Client: The target is acyl carrier protein from Bacteroidota: METTEIKEKISEALVSVLGHSNFETNDELTAQDVDGWDSLSHMMIITKIEEQFDIKFKLRDLNKLKNLGSLVSVIQGKI

The starting nanobody is: QVQLVESGGGLVQAGGSLRLSCAASGSTFDLNTTGWYRQAPGKERELVAAIRAKGDIMYYADSVKGRFTISRDNAKNTVYLQMNSLKPEDTAVYYCAALDGSFFLFYWGQGTQVTVSS

Structure prediction before any mutation:
């Protein structure tokens, strides 16, 4: 799956959980840059992404997540 | 340096109730969202319920809505999962997990077994 497609699906998950699309999909995007992305919505976003890509994150995968770029990399390693 | 200890699991008849406790040690309890996950034999771990550090917003999986209630007692640094109307499908190891505000650190408990007999 192309990186662009992965980012599009992640963007859909963010919109689905957060209720808005006010963010840019660059590799440096962090939760601090996105309104409503906190530790609770993060748990929900991860669940939504697991659903969209039919994958399961392990604890060590979750602890690697730093920004959109790292999220894409972890997803690519699991699909 | 946060440690989480689950308790309250056990064997219970279908239709019964249990209350799980997640006691936190360390100074970050007020900053962490706490969630309950469960893992049944042969299945992947799933998020069951979560509660924000302030206690004002809660999440429940559809499979447990109306039966399970998550709550916090900040004086005791403890999060509870009240499980009512238990079903054999609820049989799993239940883990509490906490995620700090930066979402880079998950803190994870050892788990407590819940077994619901028919």
């Amino acid at each position: 799956m192309e990186t662009t497609e992965i980012k599009e699906k992640i963007s859909e998950a963010l919109v689905s959980v957060l209720g808005h699309s006010n963010f840019e999909t660059n590799d440096e995007l962090t939760a601090q840059d996105v309104d409503g992305w906190d530790s609770l919505s993060h748990m929900m976003i991860i669940t939504k992404i697991e659903e969209q890509f039919d994958i399961k994150f392990k604890l060590r995968d979750l602890n690697k997540l730093k920004n959109l770029g790292s999220l894409v990399s972890v997803i690519q390693g699991k699909i | 340096q946060v440690q989480l200890v689950e308790s309250g699991g056990g064997l219970v008849q279908a239709g019964g109730s249990l209350r799980l406790s997640c006691a936190a040690s360390g100074s970050t309890f007020d900053l962490n969202t706490t969630g309950w996950y469960r893992q049944a034999p042969g299945k992947e771990r799933e998020l069951v319920a979560a509660i924000r550090a302030k206690g004002d917003i809660m999440y429940y999986a559809d499979s447990v809505k109306g039966r399970f209630t998550i709550s916090r007692d900040n004086a005791k640094n403890t999060v509870y999962l009240q499980m009512n109307s238990l079903k054999p499908e609820d049989t799993a190891v239940y883990y509490c997990a906490a995620l700090d505000g930066s979402f880079f650190l998950f803190y994870w408990g050892q788990g407590t077994q819940v077994t619901v007999s028919s």

Consultant: All the structures and binding effects we discuss are computed predictions, not measurements.

Client: Numbering each chain sequentially, is Tyr59Asp + Phe106Leu in the binder deleterious to binding?

Consultant: Yes, it is predicted to be deleterious. It replaces aromatic rings in CDR2 and CDR3 with an acid and a smaller hydrophobic group. Neither this mutant nor the starting design docks reliably, so contacts cannot explain the loss.

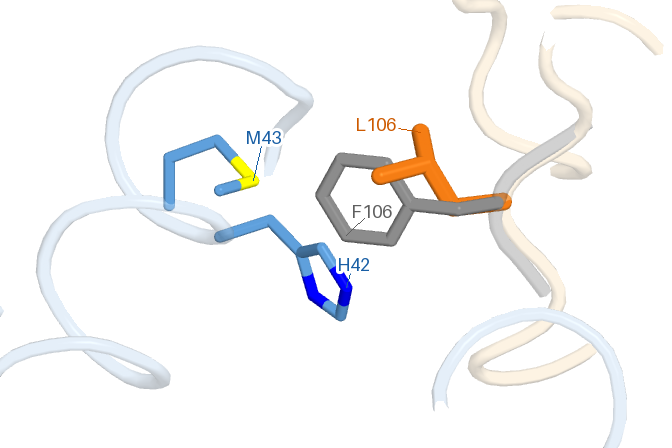
Phe106Leu near target His42 and Met43, with the old binder overlaid on the new pose, the old side chain gray, the new one orange and target residues blue. Each close-up shows one of several predicted models, with close polar atoms joined by dashes; some don't hold up in repeat predictions, and the text doesn't count them.

Client: Is the interaction likely to be reinforced by Ala50Val + Leu105Ile?

Consultant: No, it is predicted to be undermined. These mutations add branching next to the backbone in CDR2 and CDR3, but without a dependable pose for either design, the cause is unclear.

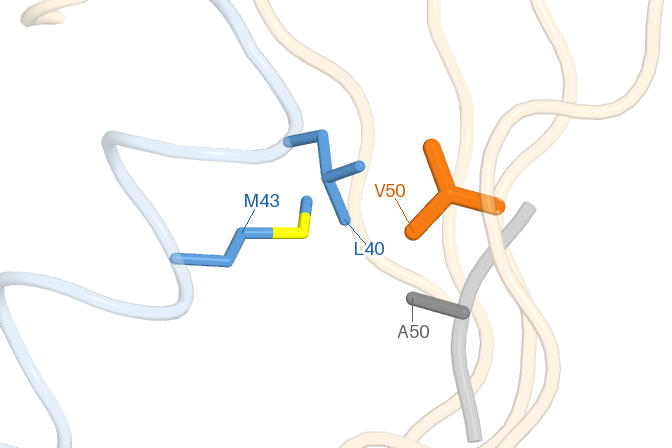
Ala50Val beside target Leu40 and Met43.

Client: How would binding shift if the binder took on Asp100His + Phe106Asn?

Consultant: It is expected to weaken. CDR3 loses a negative charge and trades a hydrophobic ring for a small amide. The placement remains too uncertain to blame any contact.

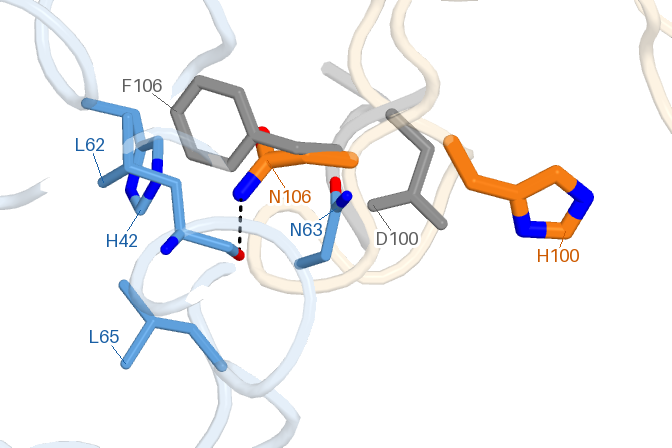
Asp100His + Phe106Asn with target His42, Leu62 and Asn63, the old binder overlaid on the new pose.

Client: Describe how the Arg52Gln + Phe106Leu mutant binds compared with the best design so far.

Consultant: It is predicted to bind more weakly, so the starting design stays. CDR2 gives up a positive charge and CDR3 a ring, again with no trustworthy contacts to interpret.

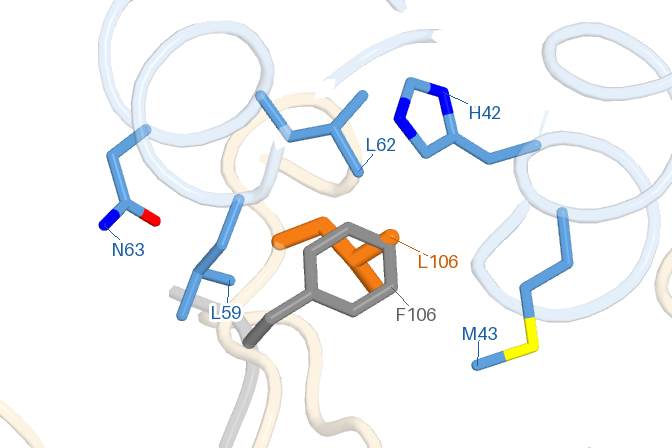
Phe106Leu among target His42, Met43, Leu59 and Leu62.

Client: Does Phe104Leu + Leu105Asp help or hurt?

Consultant: It helps predicted binding, and this mutant becomes the best design so far. A credible pose emerges: in CDR3, Leu104 rests against target Ser39 and His42, while Asp105 forms a salt bridge with target Lys66. Leucine may fit that helical surface better than a ring, and aspartate offers a complementary charge, but their contributions cannot be separated.

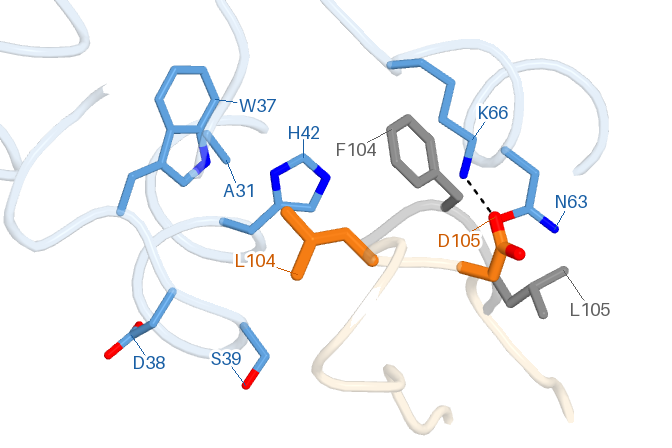
Phe104Leu + Leu105Asp with target Ser39, His42, Asn63 and Lys66.

Client: Is Gly35Asp + Leu104Ile deleterious to binding?

Consultant: Yes, severely so in the prediction. Beforehand, Gly35 in CDR1 grazes target Met43, and binder Leu104 meets target Ser39 and His42. The mutant has no reliable placement. A charge beside methionine may be costly to bury, or isoleucine's shape may fit poorly.

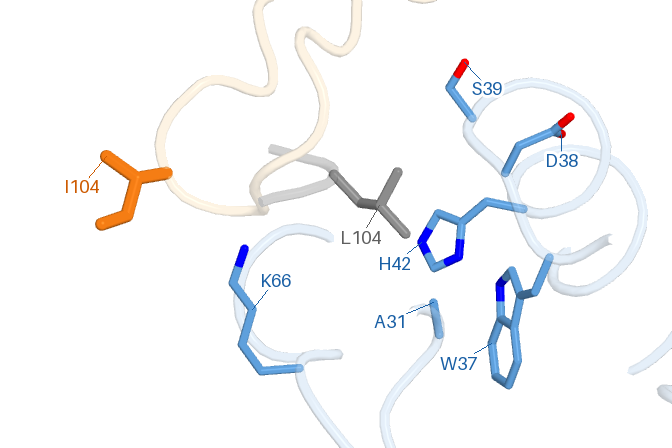
Leu104Ile near target Trp37, Ser39 and His42, with the mutant overlaid on the earlier design's pose.

Client: Is the interaction likely to be reinforced by Asp105Asn + Phe106Tyr?

Consultant: No, it is predicted to stay much as it is, and neither mutation is kept. Binder residue 105 exchanges its salt bridge to target Lys66 for contact with target Asn63, and binder Phe103 loses its backbone hydrogen bond to that lysine. Tyr106 preserves phenylalanine's contacts with target His42 and Leu62 and its backbone hydrogen bond to target Asn63, but no longer meets target Met43. This suggests the links to the lysine are dispensable.

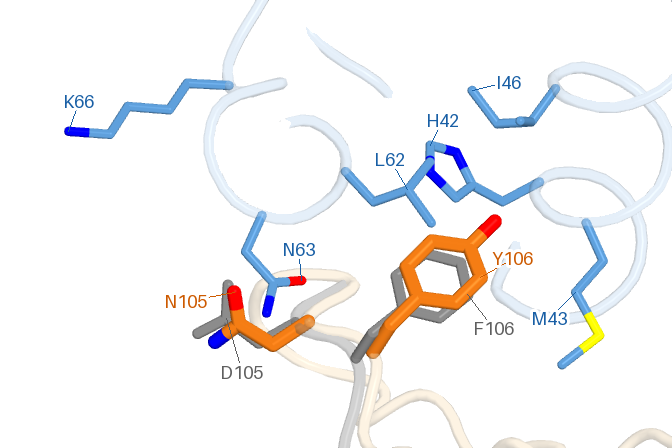
Asp105Asn + Phe106Tyr with target His42, Leu62, Asn63 and Lys66.

Client: How would binding shift with Leu99Val?

Consultant: It is predicted to strengthen, and the mutation is carried forward. Leu99 in CDR3 lies against target Ser39, His42 and Met43; valine retains the serine and methionine contacts. The backbone hydrogen bond from binder Phe103 to target Lys66 also disappears. Lost contacts do not explain a gain, though a shorter hydrophobic side chain may let the loop sit more comfortably on the helix.

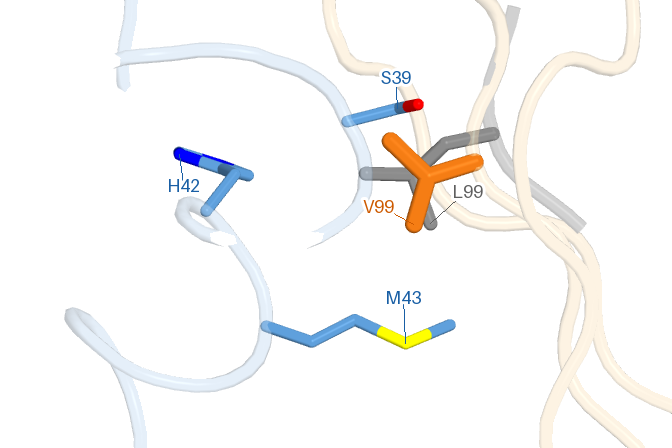
Leu99Val beside target Ser39, His42 and Met43.

Client: How does Thr33Asn + Thr34Lys compare with the best design so far?

Consultant: Its modelled binding is far weaker. Thr33 in CDR1 hydrogen-bonds to target Ser39 and the backbone of target Leu40, nestling against both and target Met43, which binder Thr34 only brushes. The mutant loses a convincing pose. Asparagine may misplace the hydrogen-bonding group, or the long, charged lysine may disturb the loop.

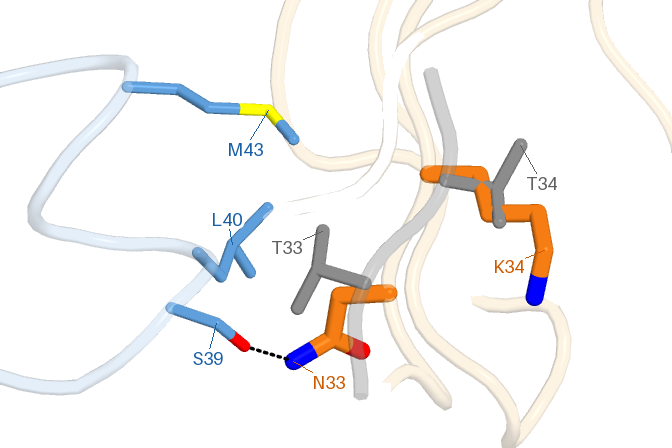
Thr33Asn + Thr34Lys with target Ser39, Leu40 and Met43.

Client: Does Arg52Phe + Leu104Ile help or hurt?

Consultant: It hurts predicted binding badly. Arg52 in CDR2 forms a salt bridge with target Asp38 and leans on target Leu40, whereas the mutant cannot be placed with confidence. A rigid ring may not fit there, or isoleucine may spoil CDR3's fit against target Ser39 and His42.

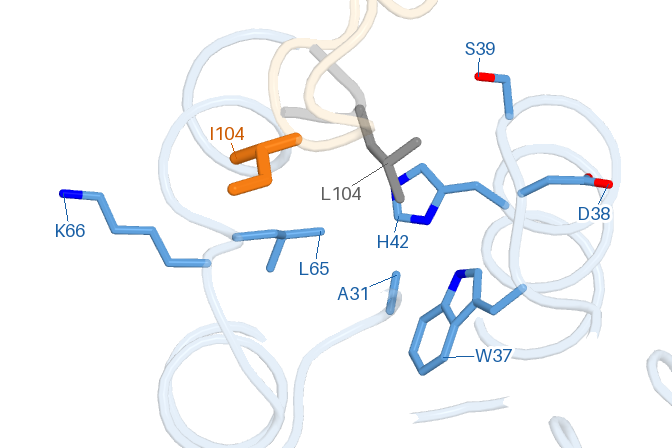
Leu104Ile with target Asp38, Ser39 and His42.

Client: Is Leu104Pro deleterious to binding?

Consultant: Yes, the computed loss is large. Leucine's contacts with target Ser39 and His42 give way to an uncertain pose. Here the effect belongs to position 104 alone. Proline has less reach and constrains the backbone, so it may both remove packing and reshape CDR3.

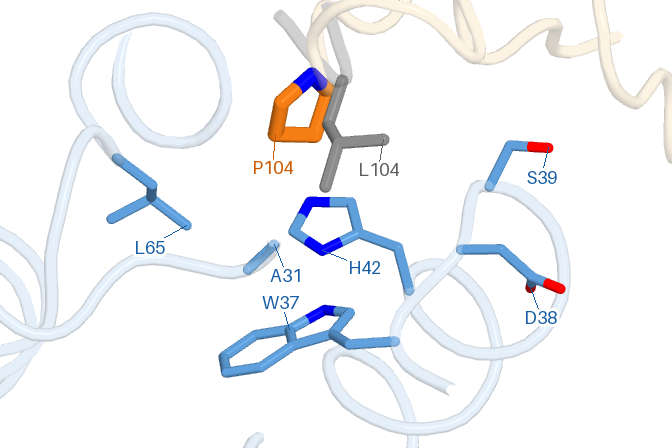
Leu104Pro near target Trp37, Ser39 and His42.

Client: Is the interaction likely to be reinforced by Thr33Val + Leu104Ile?

Consultant: No, it is expected to be greatly undermined, with no dependable pose left. Valine resembles threonine in shape but lacks the hydroxyl for hydrogen bonding to target Ser39 and the Leu40 backbone. That is a plausible cause, but every mutant containing Leu104Ile has fared badly, and none isolates it.

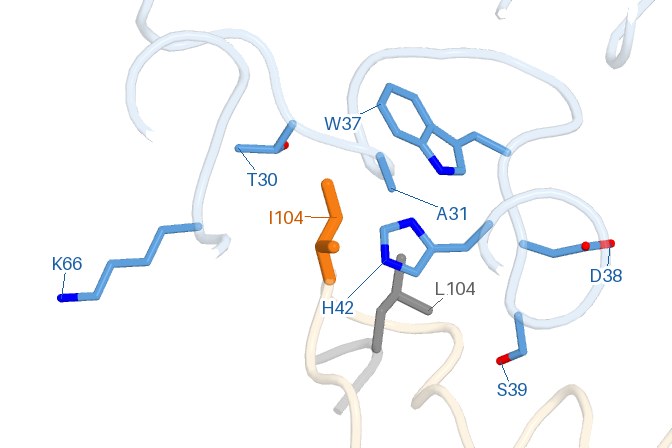
Leu104Ile among target Ala31, Trp37, Ser39 and His42.

Client: How would binding shift if the binder took on Thr33Glu + Arg52Trp?

Consultant: It is predicted to weaken sharply. The original residues supply hydrogen bonds to target Ser39 and Leu40 and the salt bridge to target Asp38; the mutant does not dock convincingly. Both replacements are bulky and may crowd the start of this helix, and glutamate could be repelled by the target's aspartate.

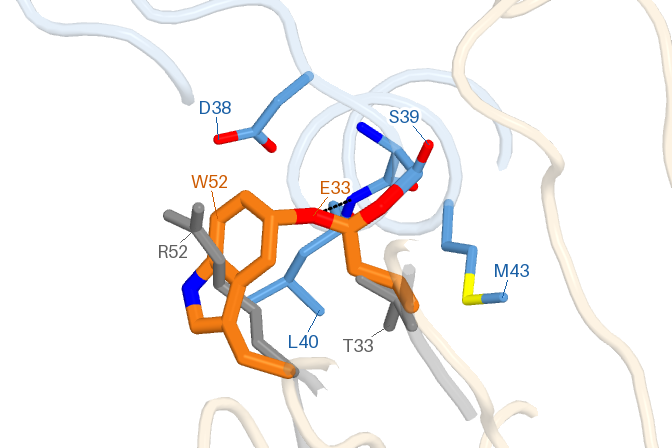
Thr33Glu + Arg52Trp with target Asp38, Ser39, Leu40 and Met43.

Client: Describe how the Phe106Gln mutant binds relative to the best design so far.

Consultant: Far more weakly, by prediction. Binder Phe106 sits against target His42, Met43 and Leu62, and its backbone hydrogen-bonds to target Asn63. With glutamine, the placement becomes doubtful. A flexible polar amide is probably a poor substitute for a ring on this largely hydrophobic patch.

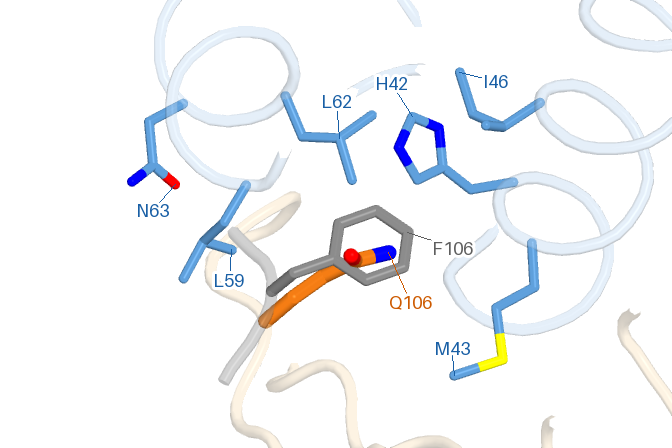
Phe106Gln among target His42, Met43, Leu62 and Asn63.

Client: Does Thr33Ser + Arg52Asn help or hurt?

Consultant: It helps in the prediction, and both mutations join the best design so far. Binder Ser33 keeps the hydrogen bonds to target Ser39 and the Leu40 backbone but lets go of target Met43, which binder Ala50 now contacts. Binder Asn52 still touches target Leu40, without the salt bridge to target Asp38. Smaller side chains may allow a closer fit while preserving the hydroxyl, though neither mutation can be credited alone.

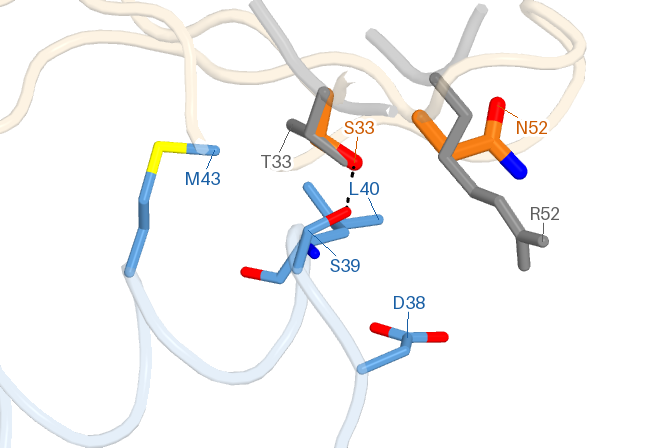
Thr33Ser + Arg52Asn with target Asp38, Ser39, Leu40 and Met43.

Client: Is Ala53Leu + Phe106Tyr deleterious to binding?

Consultant: No, it is predicted to be about neutral, and it is not adopted. Position 53 in CDR2 makes no consistent target contact with either side chain. Tyr106 reproduces phenylalanine's contacts with target His42, Met43, Leu62 and Asn63, suggesting that the shared ring is what matters.

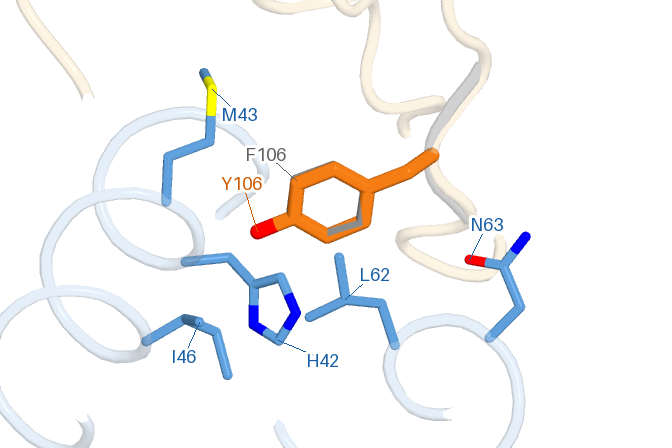
Phe106Tyr beside target His42, Met43 and Leu62.

Client: Is the interaction likely to be reinforced by Thr34Val + Phe106Tyr?

Consultant: No, modelled binding is essentially unchanged, so the best design so far stands. Valine at position 34 in CDR1 only skims target Met43, as threonine does, and tyrosine again preserves the ring's contacts. The hydroxyl of binder Thr34 appears unnecessary.

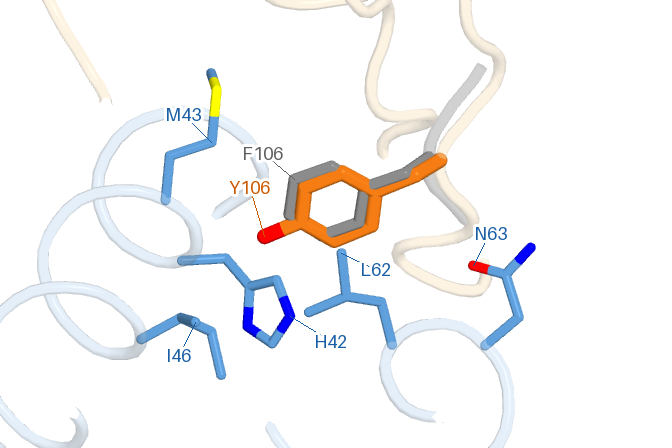
Phe106Tyr with target His42, Ile46 and Leu62.

Client: How would binding shift with Phe29Ser + Phe106Tyr?

Consultant: It is not expected to shift appreciably, and the pair is left out. Neither phenylalanine nor serine at position 29 in CDR1 engages the target persistently, which may be why such a large change is tolerated. Tyrosine keeps the same packing and the backbone hydrogen bond to target Asn63.

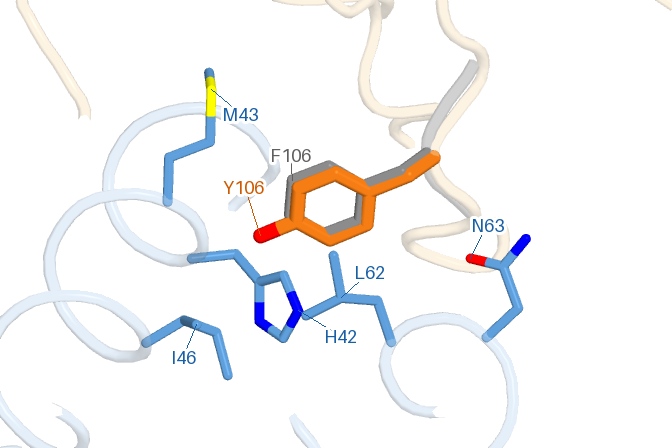
Phe106Tyr near target Met43, Leu62 and Asn63.

Client: Which design is best overall?

Consultant: The one carrying Thr33Ser + Arg52Asn + Leu99Val + Phe104Leu + Leu105Asp. It is predicted to bind far better than the starting design, with moderate confidence in its interface.

Its sequence is: QVQLVESGGGLVQAGGSLRLSCAASGSTFDLNSTGWYRQAPGKERELVAAINAKGDIMYYADSVKGRFTISRDNAKNTVYLQMNSLKPEDTAVYYCAAVDGSFLDFYWGQGTQVTVSS

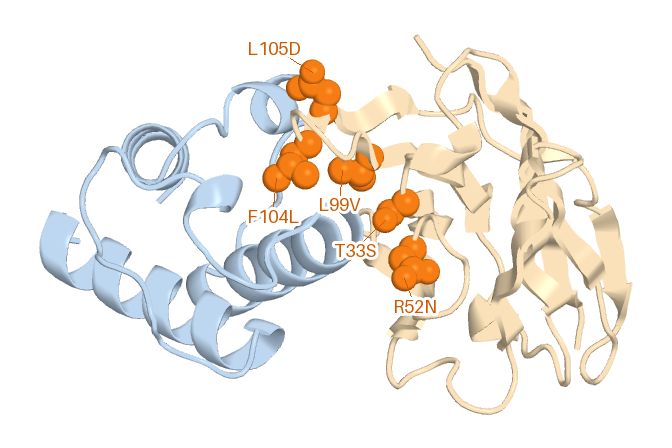
The whole final complex, with the target pale blue, the binder pale orange and side chains that differ from the start as orange spheres.

Client: What does this target want from a binder?

Consultant: The predictions favor compact side chains against the target helix bearing Ser39, Leu40, His42 and Met43. On the binder, that means a small hydroxyl-bearing residue at 33, valine at 99 and leucine at 104, with asparagine at 52 doing well alongside Ser33. Position 106 favors phenylalanine or tyrosine, whose ring spans that helix and target Leu62. Binder Asp105 ends up against target Asn63, and salt bridges to target Lys66 and Asp38 both appear optional.

Unchanged binder residues complete the modelled interface. Leu47 and Ala50 meet target Met43, Ile57 meets target Leu40, Tyr59 meets target Met44, and Trp108 covers target Leu59 and Leu62. In the framework, Glu44 lies against target Lys56, while Arg45 forms a salt bridge with target Glu50 and hydrogen bonds with target Lys56 and Phe57.

The predictions argue most directly against proline at binder position 104 and glutamine at 106. On evidence from paired mutations only, they also discourage isoleucine at 104, aromatic rings at 52, charges at 34 or 35, and anything at 33 that adds bulk or removes the hydroxyl.